Interface swaps in a nanobody designed against a Ferrovum BON domain protein

The starting design is a 122-residue nanobody (VHH) that sits on a loop-rich surface of a BON domain protein from an unclassified Ferrovum. The target sequence may be just one domain of that protein. All structures and binding outcomes here are computed, and none comes from a measurement.

Target sequence: MKTVNFFKRSLCLALLAALTACATQTPYTAEEETADQKIKDQILENYKHEKYTFLGHVDVTVYKGTAILGGLVFEPADKDVALRDARKVEGVKEISDQIQIESNAY

Starting design: QVQLVESGGGLVQAGASLRLSCAASGSISSISIKFMGWYRQAPGKQRELVAAINTGEDETNYADSVKGRFTISRDRAKNMVYLQMNSLKPEDTAVYYCNFIYVLGGRWGRSWGQGTQVTVSS

Modelled complex:
Amino acid sequence: MKTVNFFKRSLCLALLAALTACATQTPYTAEEETADQKIKDQILENYKHEKYTFLGHVDVTVYKGTAILGGLVFEPADKDVALRDARKVEGVKEISDQIQIESNAY
Amino acid sequence: QVQLVESGGGLVQAGASLRLSCAASGSISSISIKFMGWYRQAPGKQRELVAAINTGEDETNYADSVKGRFTISRDRAKNMVYLQMNSLKPEDTAVYYCNFIYVLGGRWGRSWGQGTQVTVSS
């Protein structure tokens, strides 16, 4: 009986500490969202202006200055271009490369 | 399965003209073509882009070596791309490939043609 109550109290304190740690994560502000959208728009604009490589199949998400690049390309060199075009955008703090290189089995 | 077929290559003298064509074949009624490109590969060299159309705005791009001599165009209804090659030089000798990037059945795809030889003798 007493050990069950102590365990429940200890578990509650651990959960409160975990919730407190999660609650101390910085909120996503309107200023950050606006800055992230500007970064995303500029990355997509850089992709659109690539004369020699099509990058429309790359997915771009930006969160707190991290550019998460997903989707696919058909050649390893196309990934290099996509990464370069994202890296050169002002305000990009980090790039997460999640771009898949798709087989050309068509 | 989208298959591309090039035609219009051949052997010509320097200064002549050729017109390359590329057509998509197969069951493609719902295809949405996003990019049409002409590439070339000379012996011992890497494949290079010659000319391209981004179909969203019909924006054309050319390699510097062909600007003013080559013209890319397309037929939207027939899913065809053309390369008009004027004032041909021996340096233009290569196998020419067409390349389409598209959405079909909600999925991205890319197809290459088999290539057509262009040979320009001096």
């Amino acid at each position: 009986m007493k050990t069950v109550n102590f365990f429940k109290r200890s578990l509650c304190l651990a959960l409160l500490a975990a919730l407190t740690a999660c609650a101390t994560q910085t909120p996503y502000t309107a200023e950050e969202e606006t800055a992230d959208q500007k970064i995303k728009d500029q990355i997509l604009e850089n992709y659109k202006h690539e004369k020699y490589t099509f990058l429309g199949h790359v997915d771009v998400t930006v969160y707190k200055g991290t550019a998460i690049l997903g989707g696919l390309v058909f050649e390893p060199a196309d990934k290099d271009v996509a990464l370069r075009d994202a890296r050169k955008v002002e305000g990009v703090k980090e790039i997460s490369d999640q771009i898949q290189i798709e087989s050309n089995a068509y | 399965q989208v298959q591309l077929v090039e035609s219009g290559g051949g052997l010509v003298q320097a200064g002549a003209s050729l017109r390359l064509s590329c057509a998509a074949s197969g069951s493609i009624s719902s295809i949405s073509i996003k990019f049409m490109g002409w590439y070339r590969q000379a012996p011992g060299k890497q494949r290079e882009l010659v000319a391209a159309i981004n179909t969203g705005e019909d924006e054309t791009n050319y390699a510097d070596s062909v600007k003013g001599r080559f013209t890319i165009s397309r037929d939207r209804a027939k899913n065809m791309v053309y390369l008009q090659m004027n004032s041909l030089k021996p340096e233009d000798t290569a196998v020419y490939y067409c390349n389409f990037i598209y959405v079909l059945g909600g999925r991205w795809g890319r197809s290459w043609g088999q290539g057509t030889q262009v040979t320009v003798s001096s």

Numbering runs sequentially along each chain rather than by an antibody scheme, and residues belong to the binder unless marked as the target's. K34 and F35 of CDR1 join I101 and W108 of CDR3 around target F54, and W108 also lies against target G56, H57 and L72. R110 rests on target F74 and forms a salt bridge with target E75. In CDR2, E57 pairs with target K48 and N61 touches target K51. From the framework, L49 meets target Y52, while K67 sits near the like charge of target K51. Each step applies one or more swaps to the parent, the best design so far, and is compared with it.

Step 1. N61E/Y102L changes the CDR2 asparagine that touches target K51 and a CDR3 tyrosine that grazes target Y106. The predicted effect is strongly negative, and the starting design remains the parent. The variant cannot be placed reliably on the target, so its contacts offer no explanation, and either swap could be responsible.

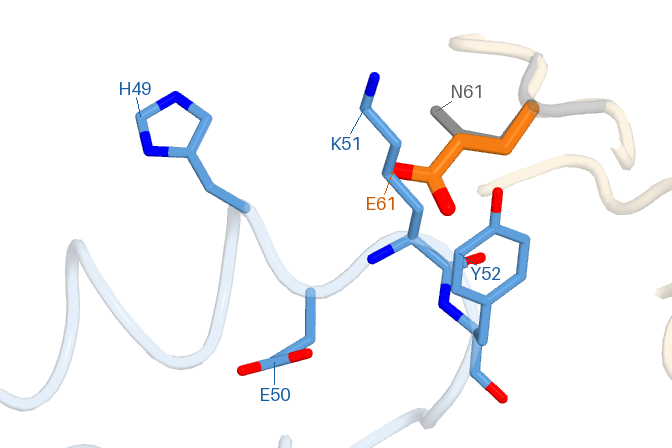
N61E is overlaid on the parent's pose near target H49, E50, K51 and Y52, with the old side chain in gray, the new one in orange and target residues in blue. The close-ups each come from a single predicted structure, whose polar contacts are dashed; the text counts only contacts that most of the models share.

Step 2. A52N/I101H replaces a CDR2 alanine with no lasting target contact and the CDR3 isoleucine lying against target F54. The variant is a far better predicted binder and becomes the parent. N52 only brushes target F54, whereas H101 contacts target F54, H57 and F74 and hydrogen-bonds to that histidine. The pose shifts: Q46 and E48 take over from L49 at target Y52, L49 forms a main-chain hydrogen bond with target K51, K67 moves away from that lysine, and K34 leaves target F54. A polar partner for target H57 plausibly helps, though neither swap is tested alone.

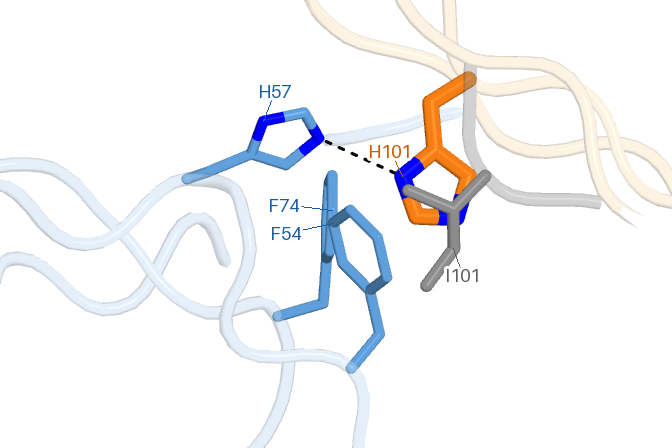
I101H is shown with target F54, H57 and F74.

Step 3. R110A trims the CDR3 arginine that rests on target F74 and pairs with target E75. This is predicted to weaken binding greatly, and R110 stays. No dependable pose emerges for the variant. Alanine has neither the charge nor the long side chain that arginine can lay across an aromatic ring, and either loss may matter.

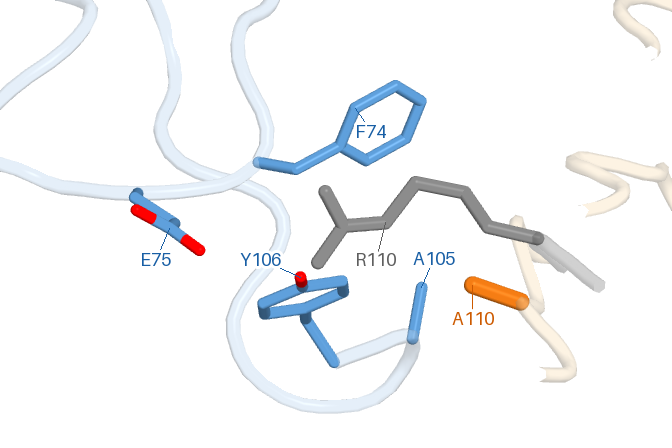
R110A is shown with target F74, E75, A105 and Y106.

Step 4. N52W puts a large aromatic residue in place of the CDR2 asparagine that brushes target F54. The predicted effect is positive, and W52 is carried forward. The tryptophan lies against target K48 and F54, while N61 loses both its packing and its hydrogen bond at target K48. The broad indole ring probably fills space that asparagine leaves open, enough to outweigh that loss.

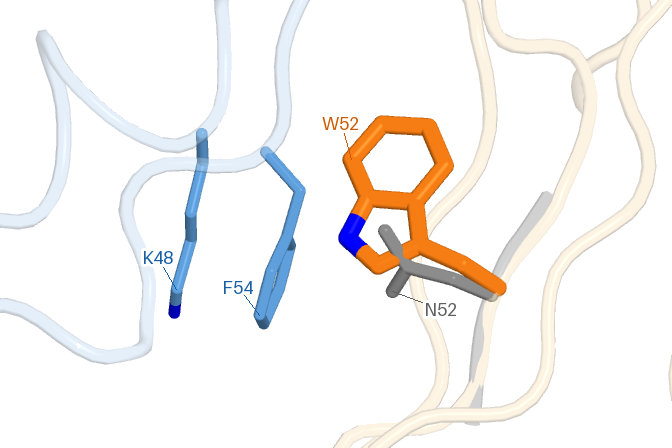
N52W appears beside target K48 and F54.

Step 5. G109A/R110Y alters neighbors in CDR3: a glycine in light contact with target A105 and Y106, and the arginine at target F74 and E75. The result is a much poorer predicted binder and is dropped. Its position on the target is uncertain. Tyrosine may be an inadequate substitute for arginine, or alanine may restrict a bend that glycine allows, and the paired swaps leave both possibilities open.

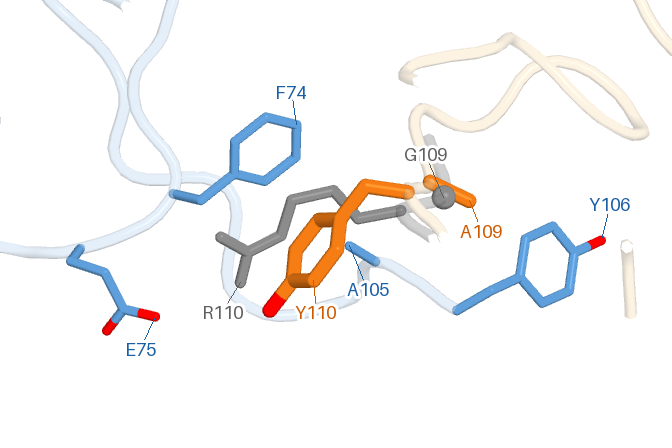
G109A/R110Y is overlaid on the parent's pose near target F74, E75, A105 and Y106.

Step 6. H101D/R107K changes two CDR3 residues. H101 touches target F54, H57 and F74, with a hydrogen bond to the histidine, while R107 bonds to the backbone of target N104 and rests on target Y106. The pair is predicted to strengthen binding, and both swaps enter the parent. D101 contacts only target H57 and keeps the hydrogen bond, and K107 retains the arginine's contacts and adds target A105. F35 now reaches target G56 and H57, and N61 regains its bond to target K48, although R110 loses its salt bridge. The smaller aspartate may give F35 room, but the gain cannot be assigned to one swap.

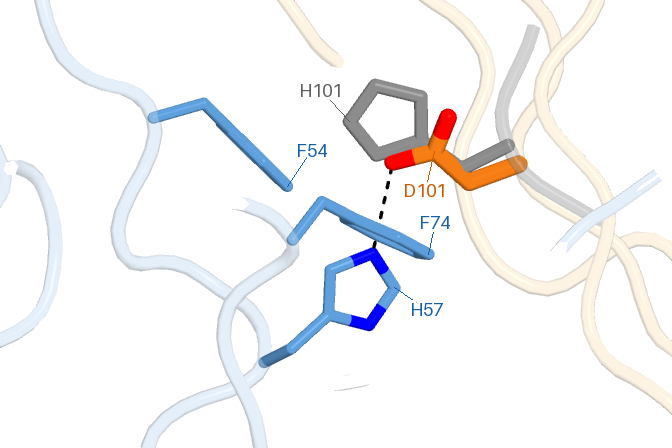
H101D is shown with target F54, H57 and F74.

Step 7. F35L/R110G removes the CDR1 ring that spans target F54, G56 and H57, along with the CDR3 side chain on target F74. Predicted binding weakens sharply, so the parent stands. There is no trustworthy pose to inspect. The result echoes R110A even though this parent lacks the salt bridge to target E75, which hints that arginine offers more than charge pairing, but F35L may also contribute.

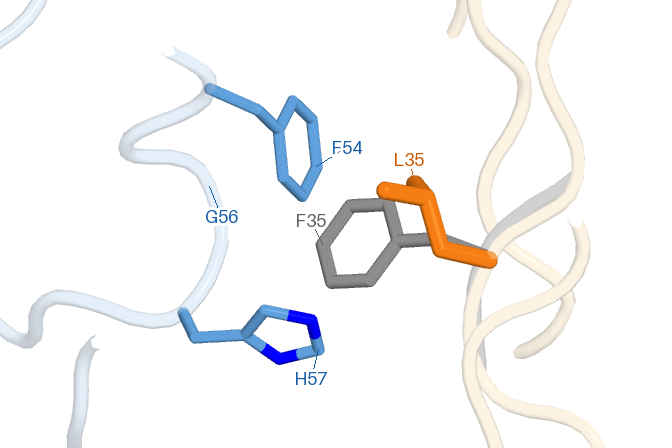
F35L is overlaid on the parent's pose near target F54, G56 and H57.

Step 8. W52F/G109K shrinks the CDR2 ring on target F54 and adds a charged side chain where CDR3 grazes target A105 and Y106. The predicted effect is negative, and neither swap is kept. F52 still meets target F54, while K109 only skims target N104 and A105. Nearby, L104 loses its hydrogen bond to target Y106, and K107 loses its bond to target N104 and its contact with target A105. Replacing glycine may unsettle the loop, and the smaller ring could also carry a cost.

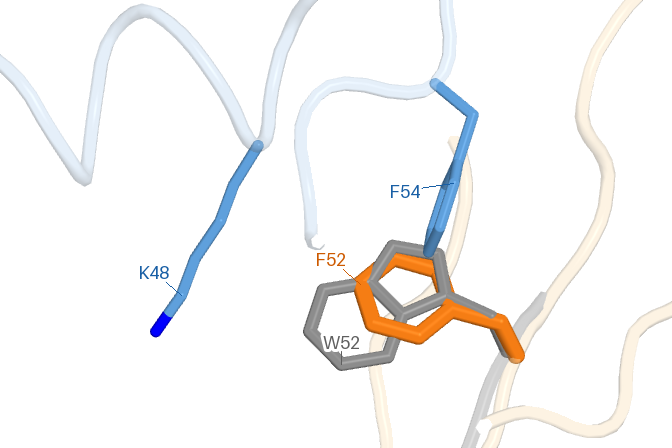
W52F appears beside target K48 and F54.

Step 9. E59D shortens a CDR2 glutamate that forms a salt bridge with target K48. Predicted binding is essentially unchanged, and the parent keeps E59. D59 makes no persistent contact, presumably because its reach is shorter, and L49 gains a contact with target T53. The salt bridge seems either to add little or to be easily offset.

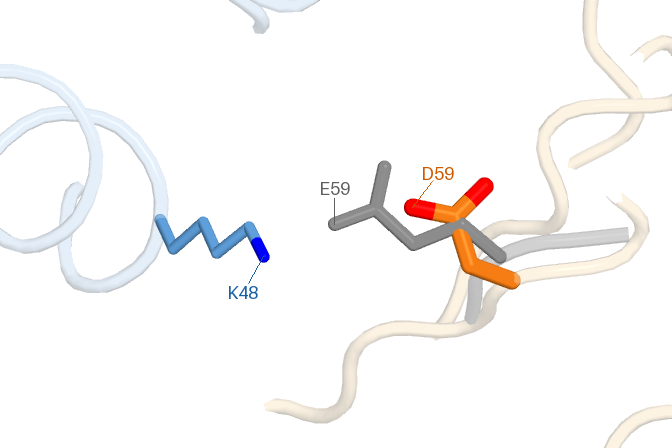
E59D is shown with target K48.

Step 10. K107S shortens the CDR3 lysine that hydrogen-bonds to the backbone of target N104 and lies along target A105 and Y106. The variant is a poorer predicted binder, so K107 remains. Serine retains only the contact with target Y106, and L104 loses its backbone hydrogen bond to the same residue. A long chain ending in a hydrogen-bond donor, which lysine and arginine both supply, appears to suit the target's C-terminal stretch.

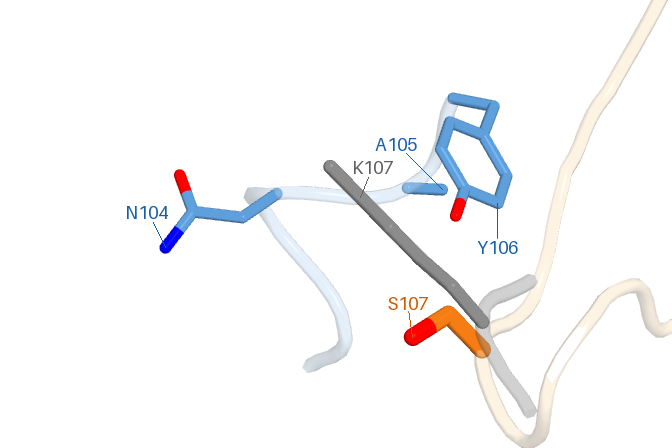
K107S is shown with target N104, A105 and Y106.

Step 11. N61W/L104N replaces the CDR2 asparagine that touches target K48 and bonds to its backbone, and the CDR3 leucine that holds target Y106 through packing and a backbone hydrogen bond. Together they are predicted to weaken binding and are discarded. W61 keeps the hydrogen bond, but the binder's new N104 has no stable contact. F35 leaves target G56 and H57, L49 moves from target F54 to T53, and D101 reaches target F74. Both lost nonpolar contact at position 104 and added bulk at position 61 are plausible causes.

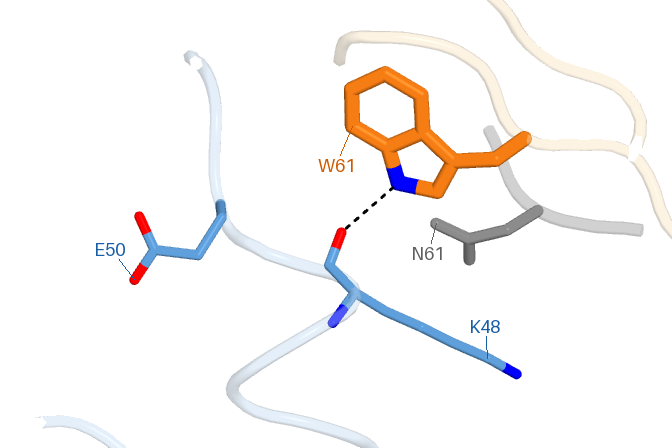
N61W appears beside target K48 and E50.

Step 12. G109F adds a ring to the CDR3 glycine that lightly touches target A105 and Y106. The predicted effect is negative, and glycine stays. F109 rests on target N104, W108 gains a backbone hydrogen bond to that residue, and D101 touches target F74. However, D64, L104 and K107 lose their hydrogen bonds to target H49, Y106 and N104, respectively. As in step 8, a side chain here seems to disturb the contacts of its neighbors.

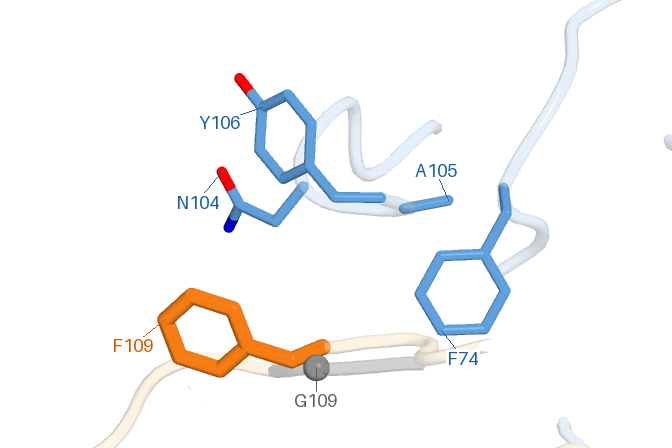
G109F is shown with target F74, N104, A105 and Y106.

Step 13. N61R introduces a long, positive side chain where CDR2 contacts target K48 and bonds to its backbone. This gives a poorer predicted binder, leaving the parent unchanged. R61 forms a salt bridge with target E45 and still touches target K48, but it loses the hydrogen bond and brings like charges together. F35 also leaves target G56 and H57, and D64 loses its bond to target H49. These costs apparently exceed the value of the new ion pair.

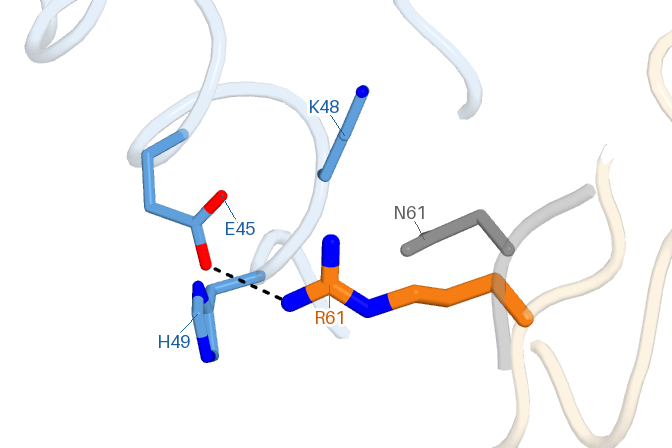
N61R is shown with target E45, K48 and H49.

Step 14. N61F/K107V puts nonpolar residues in place of the CDR2 asparagine bonded to target K48 and the CDR3 lysine spanning target N104 to Y106. The predicted effect is large and negative, and both swaps are dropped. F61 lies against target K48 and H49 without the hydrogen bond, and V107 makes no sustained contact. L49 and D101 pick up target T53 and F74, respectively, but F35 and D64 suffer the same losses as in step 13. Giving up hydrogen bonds to the target backbone in separate regions probably compounds the cost.

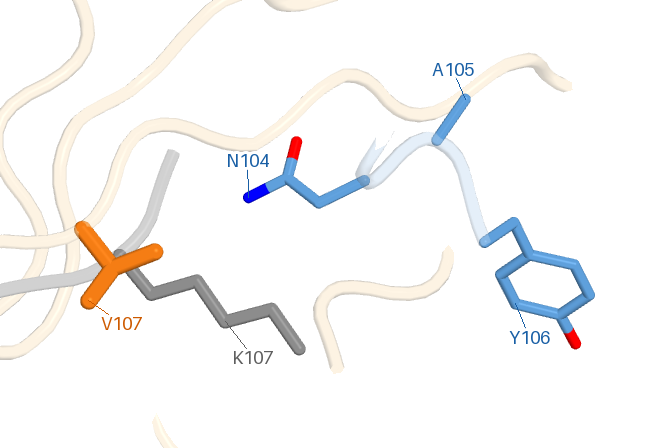
K107V appears beside target N104, A105 and Y106.

Step 15. N61I exchanges the same CDR2 asparagine, bonded to the backbone of target K48, for a branched hydrocarbon side chain. The swap is predicted to weaken binding severely, and N61 is retained. I61 still touches target K48, but the hydrogen bond is gone, with no other change in contacts. That bond likely matters, although arginine loses it at a smaller cost, perhaps because its salt bridge partly compensates.

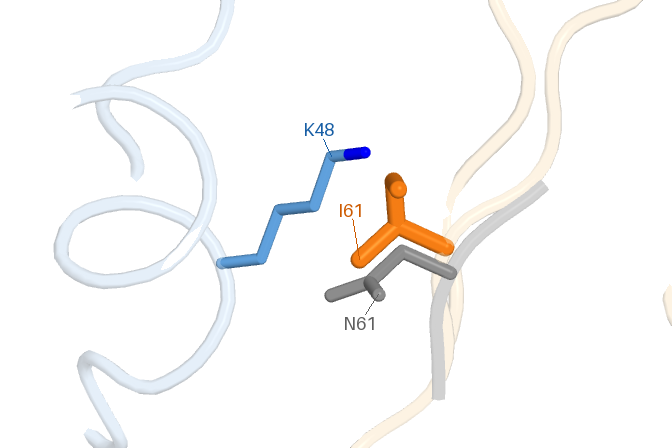
N61I is shown with target K48.

Step 16. L104F enlarges the CDR3 leucine that rests on target Y106 and makes a backbone hydrogen bond to it. The predicted effect is neutral, and L104 stays in the parent. F104 preserves both interactions. Since asparagine at this position keeps neither, a sizeable nonpolar side chain seems to matter more than its exact shape.

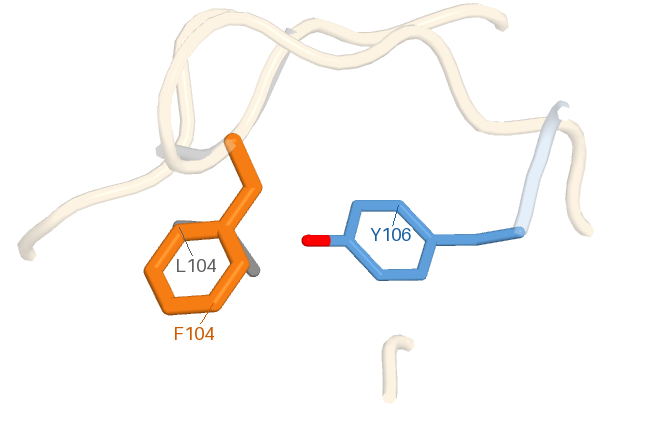
L104F appears beside target Y106.

Step 17. F35H/W52A changes the CDR1 phenylalanine on target F54, G56 and H57 and the CDR2 tryptophan on target F54. The variant is a far poorer predicted binder and is set aside. H35 touches only target F54, and A52 has no lasting contact. L49 leaves target F54 and D64 loses its bond to target H49, while N54 and D101 gain contacts with target F54 and F74, respectively. Thinner hydrophobic cover around target F54 is a likely cause, with each swap's share unknown.

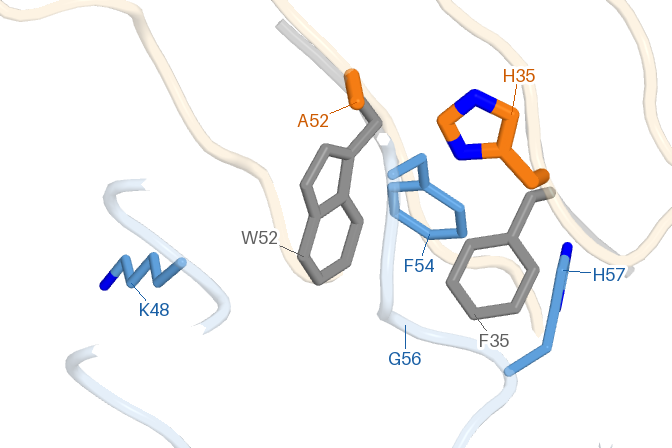
F35H/W52A is shown with target K48, F54, G56 and H57.

Step 18. D101Y/K107Y places tyrosines at the CDR3 positions that hydrogen-bond to target H57 and to the backbone of target N104. Binding is predicted to weaken greatly, and the parent is kept. Y101 touches target F54, H57 and F74 without a hydrogen bond, while Y107 finds no stable partner. R110 regains its salt bridge, but D64 and L104 lose their hydrogen bonds and W108 leaves target E102. Extra aromatic contact apparently does not make up for the lost polar interactions.

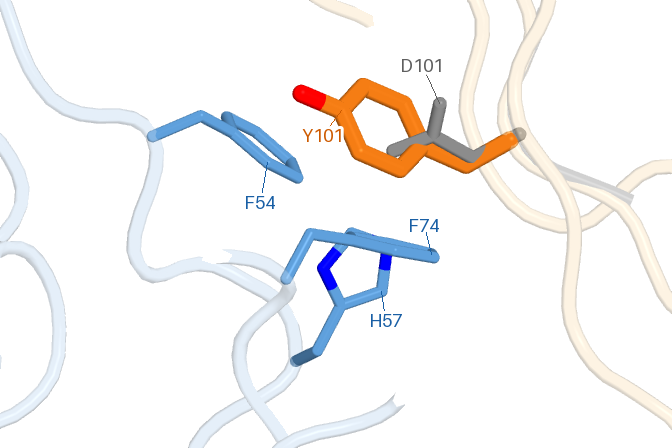
D101Y is shown with target F54, H57 and F74.

The best design overall is the parent formed in step 6, which differs from the start by A52W/I101D/R107K. It is a far better predicted binder than the starting design, and its interface is modelled with confidence.

Final design: QVQLVESGGGLVQAGASLRLSCAASGSISSISIKFMGWYRQAPGKQRELVAWINTGEDETNYADSVKGRFTISRDRAKNMVYLQMNSLKPEDTAVYYCNFDYVLGGKWGRSWGQGTQVTVSS

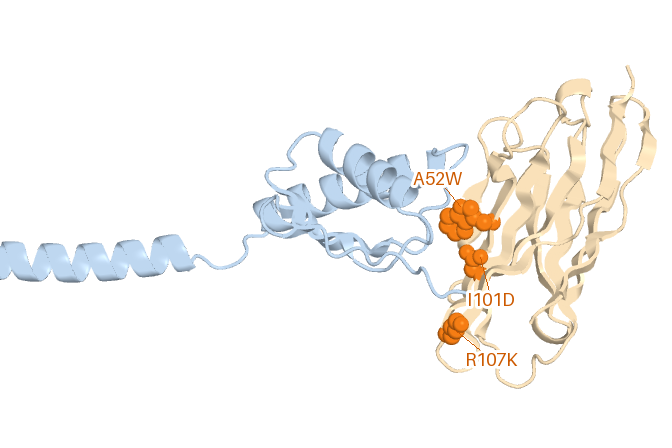
The whole final complex is shown with the target in pale blue, the binder in pale orange and the side chains that differ from the start as orange spheres.

The predictions favor a binder that covers target F54 with hydrophobic side chains and offers well-placed hydrogen bonds around it. F35, L49 and W52 provide that cover, and tryptophan is preferred to asparagine at position 52. Beside them, position 101 appears best served by a compact polar residue that bonds to target H57, although it is only ever changed alongside another position. At position 61, asparagine bonded to the backbone of target K48 is favored over both arginine and isoleucine. Framework residues Q46, E48, L49 and D64 extend the interface across target H49, K51 and Y52.

Along the target's C-terminal stretch, the predictions favor a long hydrogen-bond donor such as lysine at position 107, leucine or phenylalanine at 104, and glycine at 109. R110 on target F74 is worth keeping, since no variant lacking it can be placed reliably. W108 contacts the target broadly but is never swapped, while the salt bridge from E59 appears dispensable. The changes to avoid are those that thin the aromatic cover on target F54, remove R110, put bulk at position 109, or trade the hydrogen bonds at positions 61 and 107 for nonpolar contact or a new charge pair.